# Editing a minibinder against a helix of a Streptomycetaceae secreted protein

The surface covered by this minibinder lay along a helix near the C-terminus of its target, a secreted protein from Streptomycetaceae. At one end, arginines flanked a hydrophobic strip of leucine and valine; farther along, small and polar residues took over.

Target sequence, possibly one domain of the protein: MTGEGSAPGAPAAGTPEAGGFAVDARDGRVGRVVGRSGPNVRLRPPGGGPEWECPSEAVRPASRGVVLRARVAEANRESQLPR

Starting binder, 94 residues: GPREEAQEIIMELLEEALDLLLELIRLIRNGANPKEAARLKSKLFSSIEKVTSRFRKSPPDAEFDTEFVEEFQQNFKNAAGNYEKKIEELQKAQ

Predicted complex (target, then binder):
């Protein structure tokens, strides 16, 4: 039982890495992971607005299409910001 | 299958277009060479045309959201248009 069966810690399912996008399963909001605070993950909306906290158990990975849509929203917002 | 393959191709084209858009945004924000910014804008519009052409040629897919593809294309055109003025200003400063 010793050995390789205890592989280095895999990330918890449904908890994306910091800097990636996640879905808040409670209401379907999509946000970029910008930090963690105890049992919560802090998410930033890609189109702007206030960050919010989501319990880790409600955080879901974002699908490829969801990530792409979110990245487009961030880019579009950045293209409209003043210098 | 063929539907999954078509979806994969469209997603790859959309990701490529997004990478070009982000590169353009960063180039302009960093005090860009106007010729490089114009080149990236041209590549970005070409990428958007590839997405449009591929989408028209693909059979409708129940898993594709037509509104998503249209929104993606419109967002790219808006972003590219917003930078068009900045690119022209950089070229005139030479």
């Amino acid at each position: 039982m010793t050995g390789e069966g205890s592989a280095p810690g895999a990330p918890a399912a449904g908890t994306p890495e910091a800097g990636g996008f996640a879905v808040d399963a409670r209401d379907g909001r999509v946000g970029r992971v910008v930090g963690r605070s105890g049992p919560n993950v802090r998410l930033r909306p890609p189109g702007g607005g206030p960050e919010w906290e989501c319990p880790s158990e409600a955080v879901r990975p974002a699908s490829r299409g969801v990530v792409l849509r979110a990245r487009v929203a961030e880019a579009n917002r950045e293209s409209q910001l003043p210098r | 299958g063929p539907r999954e393959e078509a979806q994969e191709i469209i997603m790859e084209l959309l990701e490529e277009a997004l990478d070009l858009l982000l590169e353009l945004i960063r180039l302009i924000r960093n005090g860009a060479n106007p010729k490089e910014a114009a080149r990236l804008k041209s590549k970005l519009f070409s990428s958007i045309e590839k997405v449009t052409s591929r989408f028209r040629k693909s059979p409708p897919d129940a898993e594709f959201d037509t509104e998503f593809v249209e929104e993606f294309q419109q967002n790219f055109k808006n972003a590219a248009g917003n930078y068009e003025k900045k690119i022209e200003e950089l070229q005139k400063a030479q």

The binder met this surface with helices 1 and 3. Its Glu8, Glu15, Asp19 and Glu71 formed salt bridges with target arginines, while its Leu18 rested against target Leu68, Arg71 and Val72.

All structures and binding effects here were model predictions, and experiments might show otherwise. Each trial edited the best binder so far, called the template, and was compared with it.

## Trial 1

The edits p.Glu8Leu + p.Glu12Ser + p.Phe68Ile + p.Glu71Asp scored about level with the template and were not kept. On binder helix 1, position 8 lost its salt bridge to target Arg64, while Ser12 gained a hydrogen bond to it, perhaps in compensation. On helix 3, Ile68 traded target Leu68 for Gly65, and Asp71 preserved the salt bridge to target Arg69.

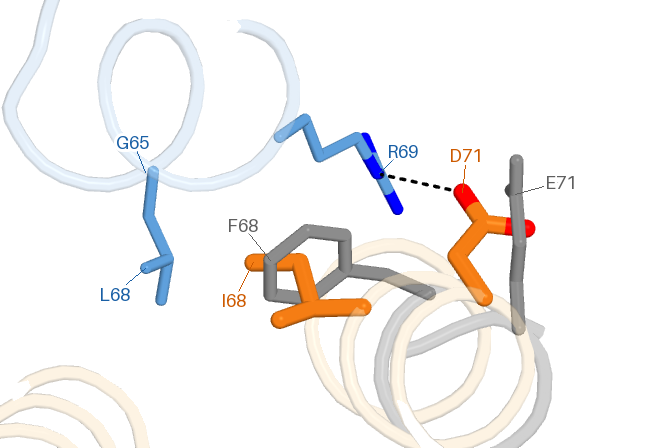
Binder edits p.Phe68Ile + p.Glu71Asp, old side chains gray and new ones orange, with target Gly65, Leu68 and Arg69 in blue. These views use one predicted model apiece and draw its polar contacts as dashes; the text counts only contacts that most of the models share.

## Trial 2

On helix 3, p.Ala79Val left predicted binding essentially unchanged, so the template stayed. Valine fitted against target Asn76 and Ser79, which alanine had only grazed. Extra hydrocarbon apparently offered little to these polar partners.

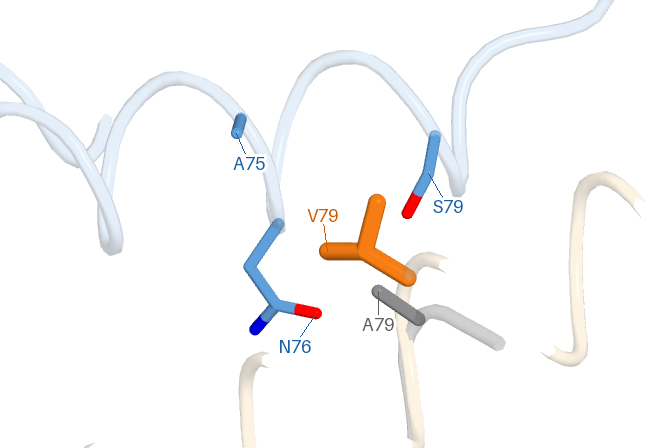
Binder edit p.Ala79Val with target Ala75, Asn76 and Ser79.

## Trial 3

The combination p.Glu12Leu + p.Glu15Asp + p.Leu18Glu + p.Asn78Glu underperformed in silico and was dropped. The variant could not be placed reliably on the target, leaving its contacts unknown. Putting a charge where binder Leu18 had covered target Leu68 and Val72 was a plausible cause, though no edit was isolated.

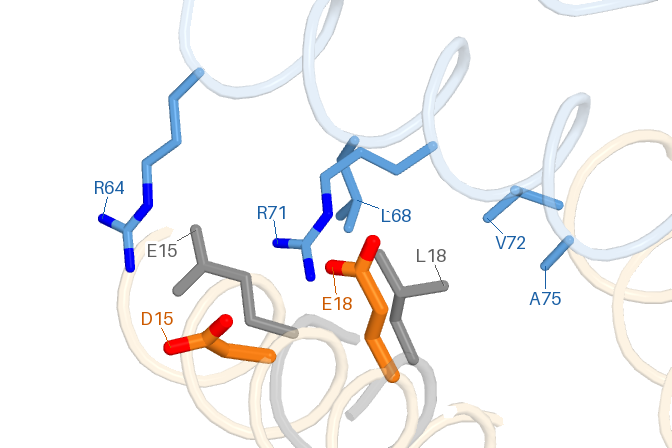
Binder edits p.Leu18Glu + p.Glu15Asp, overlaid on the earlier pose, with target Arg64, Leu68, Arg71 and Val72.

## Trial 4

Together, p.Glu12Asp + p.Leu14Gln + p.Asn75Gln + p.Ala79Thr were predicted to improve binding, and the variant became the template. Binder Asp12 formed a salt bridge with target Arg64, which the longer glutamate had only brushed. Binder Thr79 nestled against target Ala75 and Asn76 and hydrogen-bonded to the latter. Binder Gln14 still met target Leu68, while Gln75 made only light contacts.

Threonine resembles the valine of trial 2 in shape but carries a hydroxyl, which can pair with an asparagine amide. The new polar bonds probably helped, although the gain belonged to the four edits jointly.

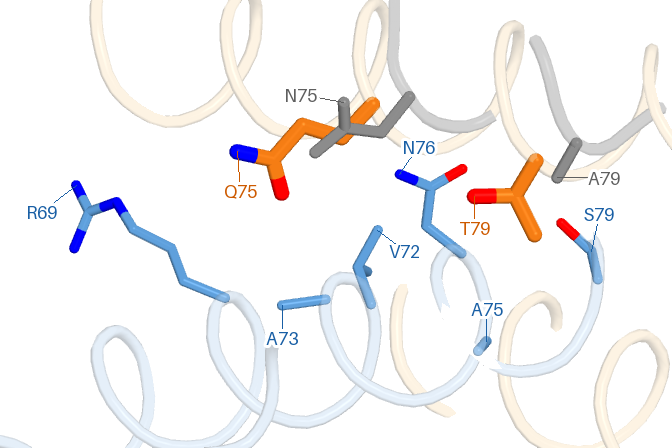
Binder edits p.Ala79Thr + p.Asn75Gln with target Val72, Ala75 and Asn76.

## Trial 5

The single edit p.Phe68Gly scored above the template and was carried forward. The ring on helix 3 had lain across target Gly65, Leu68 and Arg69; glycine kept only a faint contact with Arg69. However, binder Asp65, in a loop, gained a salt bridge to that arginine, and binder Gln75 and Thr79 added hydrogen bonds to target Asn76. Removing bulk may have let these polar groups settle into place, even as binder Ile25 eased off target Ala75.

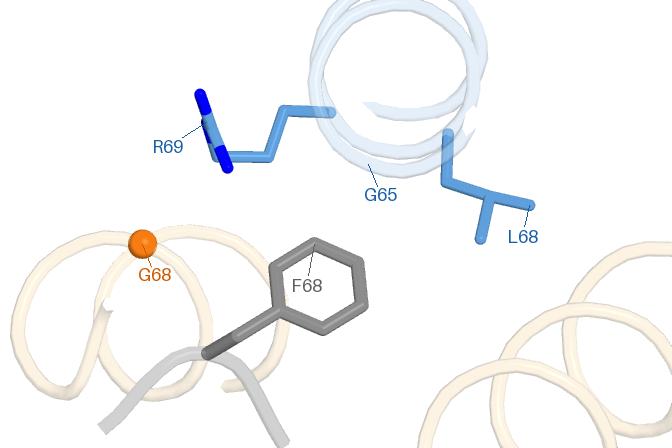
Binder edit p.Phe68Gly with target Gly65, Leu68 and Arg69.

## Trial 6

The predicted effect of p.Tyr83Phe was neutral, and tyrosine stayed. Either ring at this helix 3 position leaned on target Ser79, suggesting that the tyrosine hydroxyl contributed little.

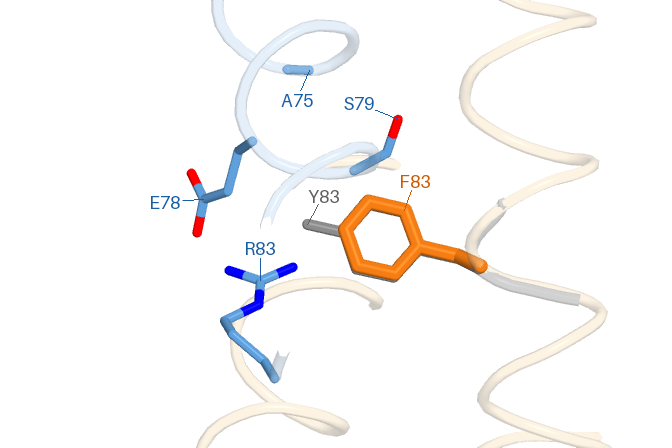
Binder edit p.Tyr83Phe with target Glu78, Ser79 and Arg83.

## Trial 7

The set p.Arg54Lys + p.Phe55Leu + p.Ala62Lys + p.Asp65Asn scored far below the template and was discarded. Of these binder positions, only 65 had consistently engaged the target, and neutral asparagine lost its salt bridge to target Arg69. Two hydrogen bonds to target Asn76 also vanished. The missing charge was a likely contributor, though the helix 2 edits at 54 and 55 might have disturbed the binder's fold.

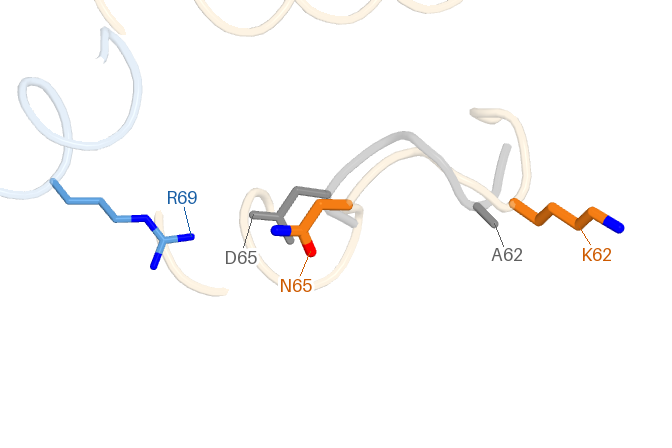
Binder edits p.Asp65Asn + p.Ala62Lys with target Arg69, the old binder overlaid on the new pose.

## Trial 8

For p.Arg29Glu + p.Glu71Asp + p.Gln75Asn + p.Asn78Tyr, the predicted effect was negative, and none was retained. Binder Arg29, on helix 1, had formed a salt bridge with target Glu78; glutamate instead brought two negative charges together. Binder Tyr78 gained contact with target Asn76 and Gln80, but binder Thr79 lost a hydrogen bond to Asn76. Repulsion and that loss may have outweighed the added packing.

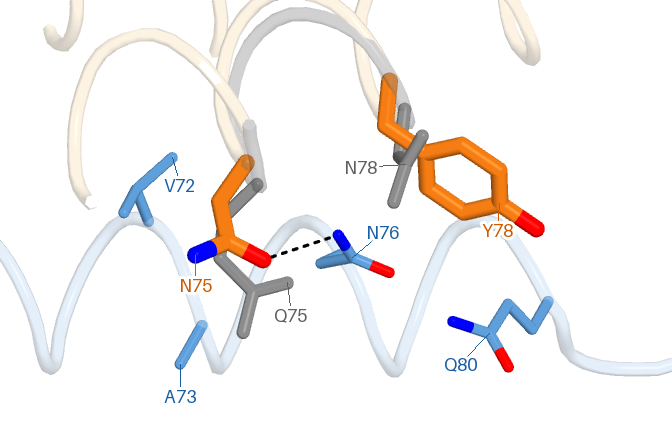
Binder edits p.Gln75Asn + p.Asn78Tyr with target Val72, Asn76 and Gln80.

## Trial 9

The edits p.Glu15Ser + p.Asp65Glu + p.Glu71Arg + p.Gln75Arg were predicted to impair binding severely and were rejected. Binder Ser15 lost the salt bridge to target Arg64, binder positions 65 and 71 both left target Arg69, and binder Arg75 lacked glutamine's hydrogen bond to target Asn76. Removing acids while adding arginines probably suited this already positive surface poorly.

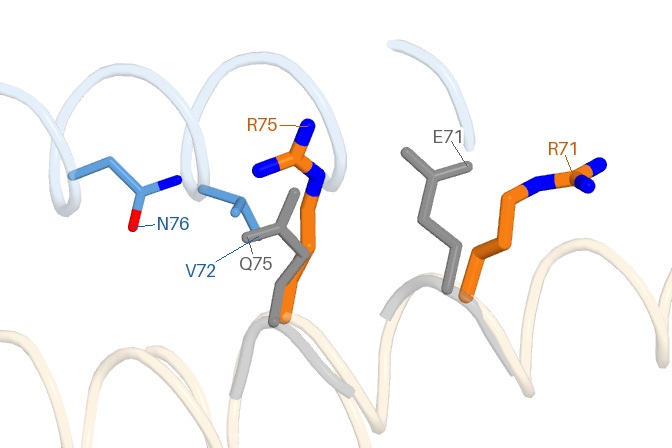
Binder edits p.Gln75Arg + p.Glu71Arg with target Val72 and Asn76, the old binder overlaid on the new pose.

## Trial 10

With p.Asp12Glu + p.Lys57Arg + p.Gly68Val + p.Thr79Ala, the binder underperformed greatly in silico, so the template stood. Binder positions 12 and 65 lost their salt bridges to target Arg64 and Arg69, and positions 75 and 79 lost their hydrogen bonds to target Asn76. This largely undid the contacts gained in trials 4 and 5, and extra hydrophobic contact along helix 1 evidently did not compensate.

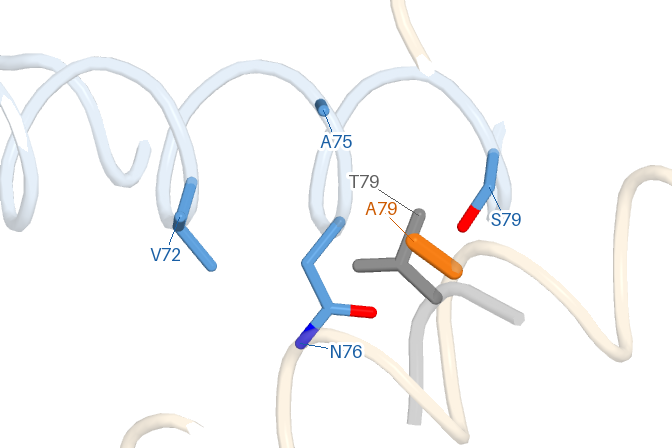
Binder edit p.Thr79Ala with target Ala75, Asn76 and Ser79.

## Trial 11

Alone, p.Lys86Gly scored below the template and was set aside. The lysine on helix 3 had hydrogen-bonded to the backbone of target Leu81, just beyond the target helix. Glycine lost that link, and two hydrogen bonds to target Asn76 went too, suggesting that this peripheral anchor steadied its neighbours. Glycine may also have loosened the binder helix.

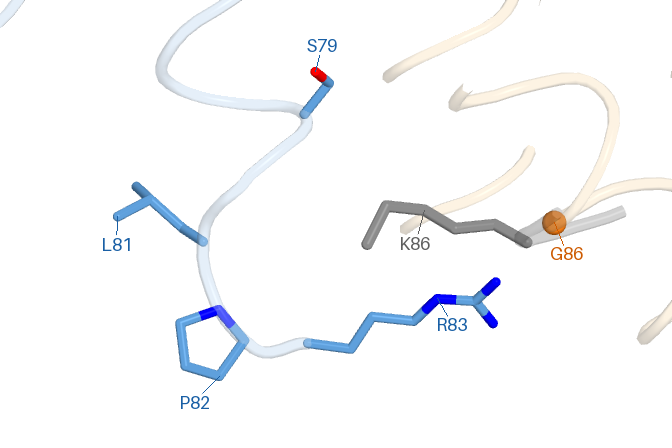
Binder edit p.Lys86Gly with target Leu81, Pro82 and Arg83.

## Trial 12

The predicted effect of p.Gln14Met + p.Leu21Phe + p.Phe72Tyr + p.Gln75Met was strongly negative, and the set was dropped. Binder Phe72 had covered target Leu68, Arg69 and Val72; tyrosine hydrogen-bonded to the target backbone but gave up Val72. Binder Met75 lost the bond to target Asn76, and the binder's Asp65 salt bridge disappeared. Although binder Met14 and Phe21 made fuller contact, the larger rings may have shifted the fit.

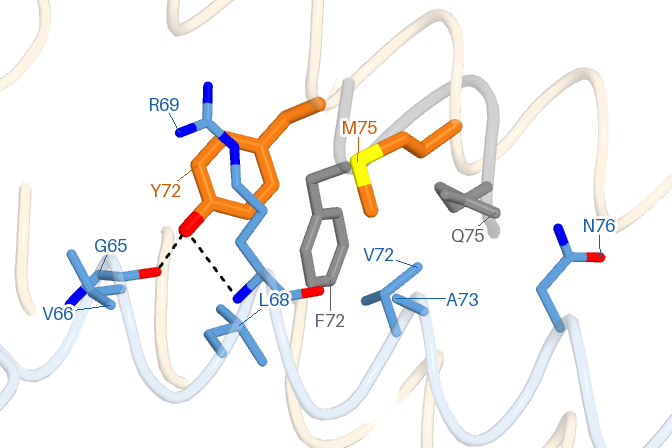
Binder edits p.Phe72Tyr + p.Gln75Met with target Gly65, Arg69, Val72 and Asn76.

## Trial 13

The variant p.Leu18Ala + p.Asp65Val + p.Phe76Met + p.Tyr83Phe scored far below the template, which was kept. Binder Ala18 no longer reached target Val72, binder Met76 only skimmed it, and binder Val65 could not pair with target Arg69. Since p.Tyr83Phe had been neutral alone, the thinner hydrophobic cover and lost salt bridge were the likelier causes.

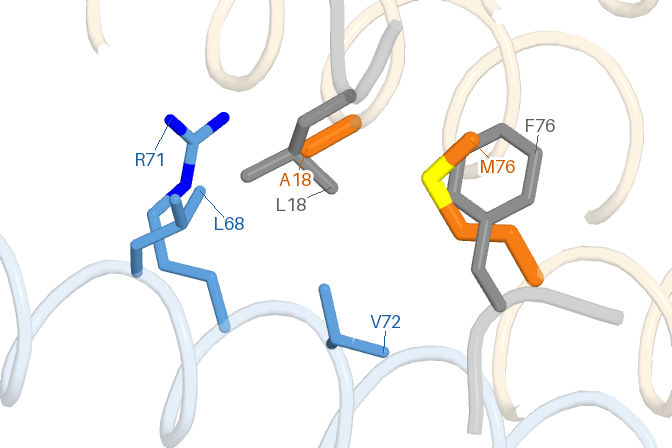
Binder edits p.Leu18Ala + p.Phe76Met with target Leu68, Arg71 and Val72.

## Trial 14

By itself, p.Leu18Asp was predicted to impair binding greatly and was rejected. The leucine on helix 1 had pressed against target Arg71 and Val72; with aspartate, no dependable binding arrangement emerged. Burying a carboxylate beside valine is costly, which probably outweighed any attraction to the arginine. Together with trials 3 and 13, this pointed to a need for hydrophobic bulk here.

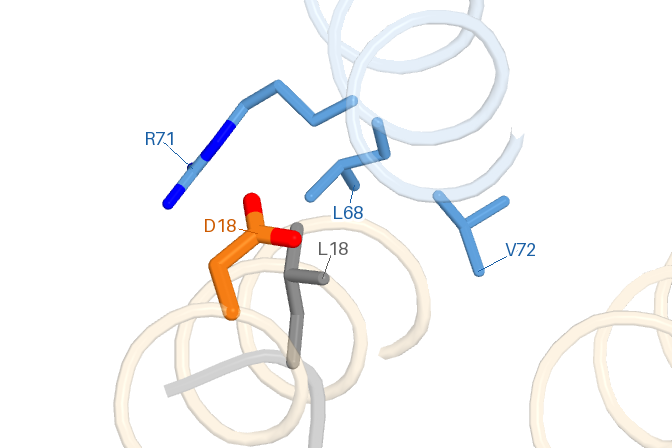
Binder edit p.Leu18Asp, overlaid on the earlier pose, with target Leu68, Arg71 and Val72.

## Trial 15

On helix 1, p.Met11Arg underperformed in silico and was not adopted. Arginine kept methionine's contacts with target Arg64 and Leu68 and added Gly65, yet two hydrogen bonds to target Asn76 were lost. Local packing did not explain the decline; a positive charge beside target Arg64 might have been responsible.

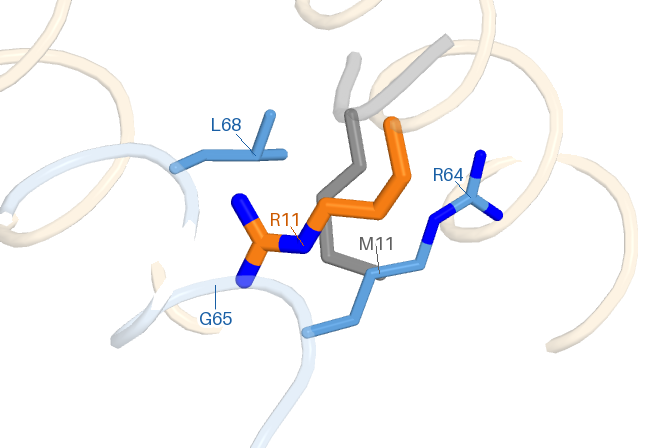
Binder edit p.Met11Arg with target Arg64, Gly65 and Leu68.

## Trial 16

The combination p.Ile9Lys + p.Met11Glu + p.Ile25Lys + p.Val69Asn outperformed the template in silico and replaced it. Binder Glu11 still lay against target Arg64 and Leu68, now with a complementary charge, though without a salt bridge. Binder Lys25, replacing an isoleucine that had scarcely reached target Ala75, took over from binder Arg29 as the salt-bridge partner of target Glu78. Binder positions 9 and 69 made no lasting target contact. Better charge matching was a reasonable explanation, but no single edit could be credited.

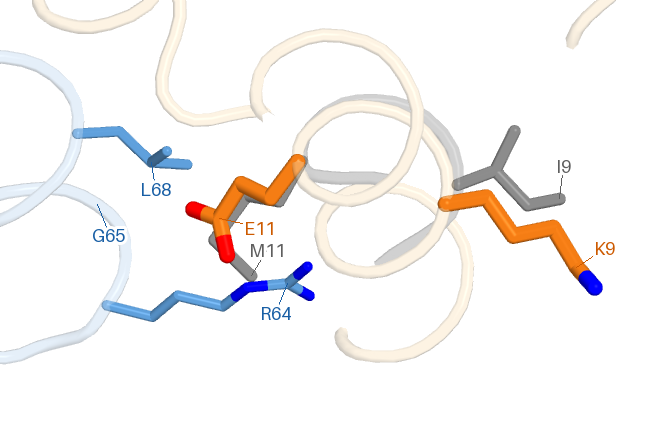
Binder edits p.Met11Glu + p.Ile9Lys with target Arg64, Gly65 and Leu68.

## Trial 17

For p.Gln14Phe + p.Arg29Asn + p.Thr79Ser + p.Asn82Lys, the predicted effect was sharply negative, leaving the template in place. Binder Ser79 kept one hydrogen bond to target Asn76 but lost the bond to its backbone and the contact with target Ala75. Binder Lys82 gave up a hydrogen bond to target Ser79, and both salt bridges to target Arg69 broke. Subtle changes on helix 3 may therefore have spread along the interface.

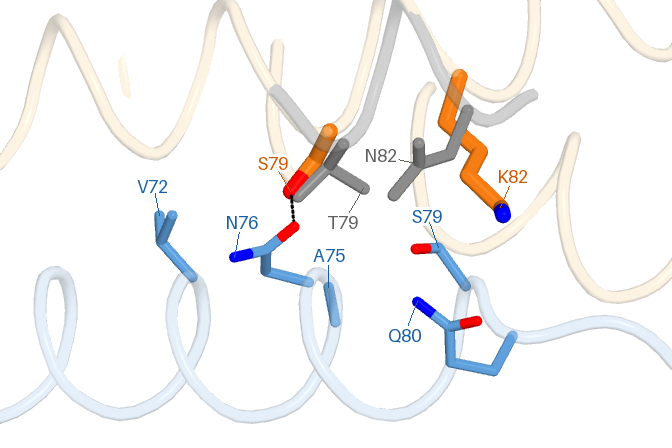
Binder edits p.Thr79Ser + p.Asn82Lys with target Ala75, Asn76, Ser79 and Gln80.

## Trial 18

The edits p.Glu11Pro + p.Asp12Phe + p.Gln14Tyr + p.Asp19Pro scored far below the template and were discarded. Binder position 12 lost its salt bridge to target Arg64, positions 15 and 19 lost theirs to target Arg71, and binder Leu18 slipped off target Val72. Proline cannot donate a helical backbone hydrogen bond, so two prolines probably distorted helix 1, compounding the removal of three acids.

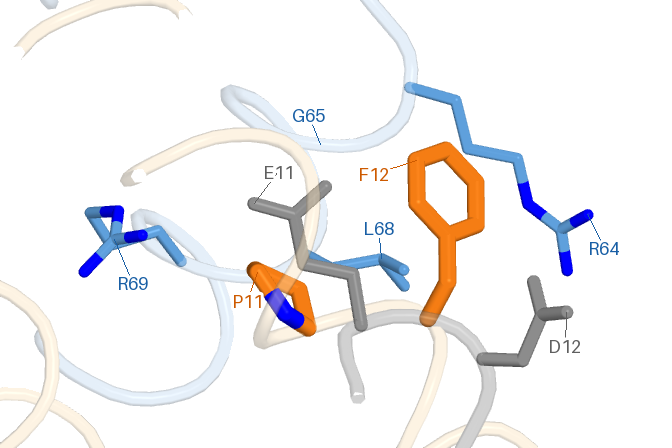
Binder edits p.Glu11Pro + p.Asp12Phe with target Arg64, Gly65, Leu68 and Arg69, the old binder overlaid on the new pose.

## The final design and what the predictions favored

The best design came from trial 16 and also carried the edits of trials 4 and 5. It scored far above the starting binder, and its interface was predicted with confidence.

Final sequence: GPREEAQEKIEDLQEEALDLLLELKRLIRNGANPKEAARLKSKLFSSIEKVTSRFRKSPPDAEFDTEGNEEFQQQFKNTAGNYEKKIEELQKAQ

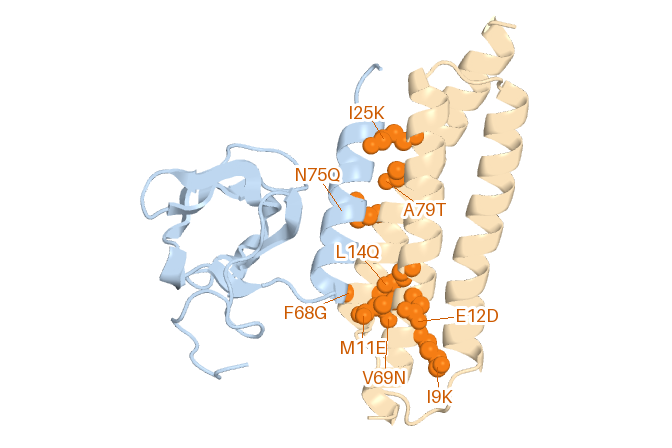
The final complex, target pale blue and binder pale orange, with side chains that differ from the start as orange spheres.

The predictions favored a hydrophobic centre, with binder Leu18, Phe72 and Phe76 gathered around target Val72; the evidence was most direct for Leu18. Around it they favored complementary charges: binder Asp12, Glu15 and Asp19 for target Arg64 and Arg71, binder Asp65 and Glu71 for target Arg69, and binder Lys25 for target Glu78.

At the polar end, they favored hydrogen-bonding side chains: binder Gln75, Asn78 and Thr79 for target Asn76, binder Asn82 for target Ser79, and binder Lys86 for the backbone of target Leu81. Glycine was preferred to phenylalanine at binder position 68, while position 83 accepted tyrosine or phenylalanine.

Single edits argued against aspartate at binder position 18, arginine at 11 and glycine at 86. Combined edits, less specifically, argued against prolines in helix 1, an acid facing target Glu78, and trading salt bridges or hydrogen bonds for extra packing.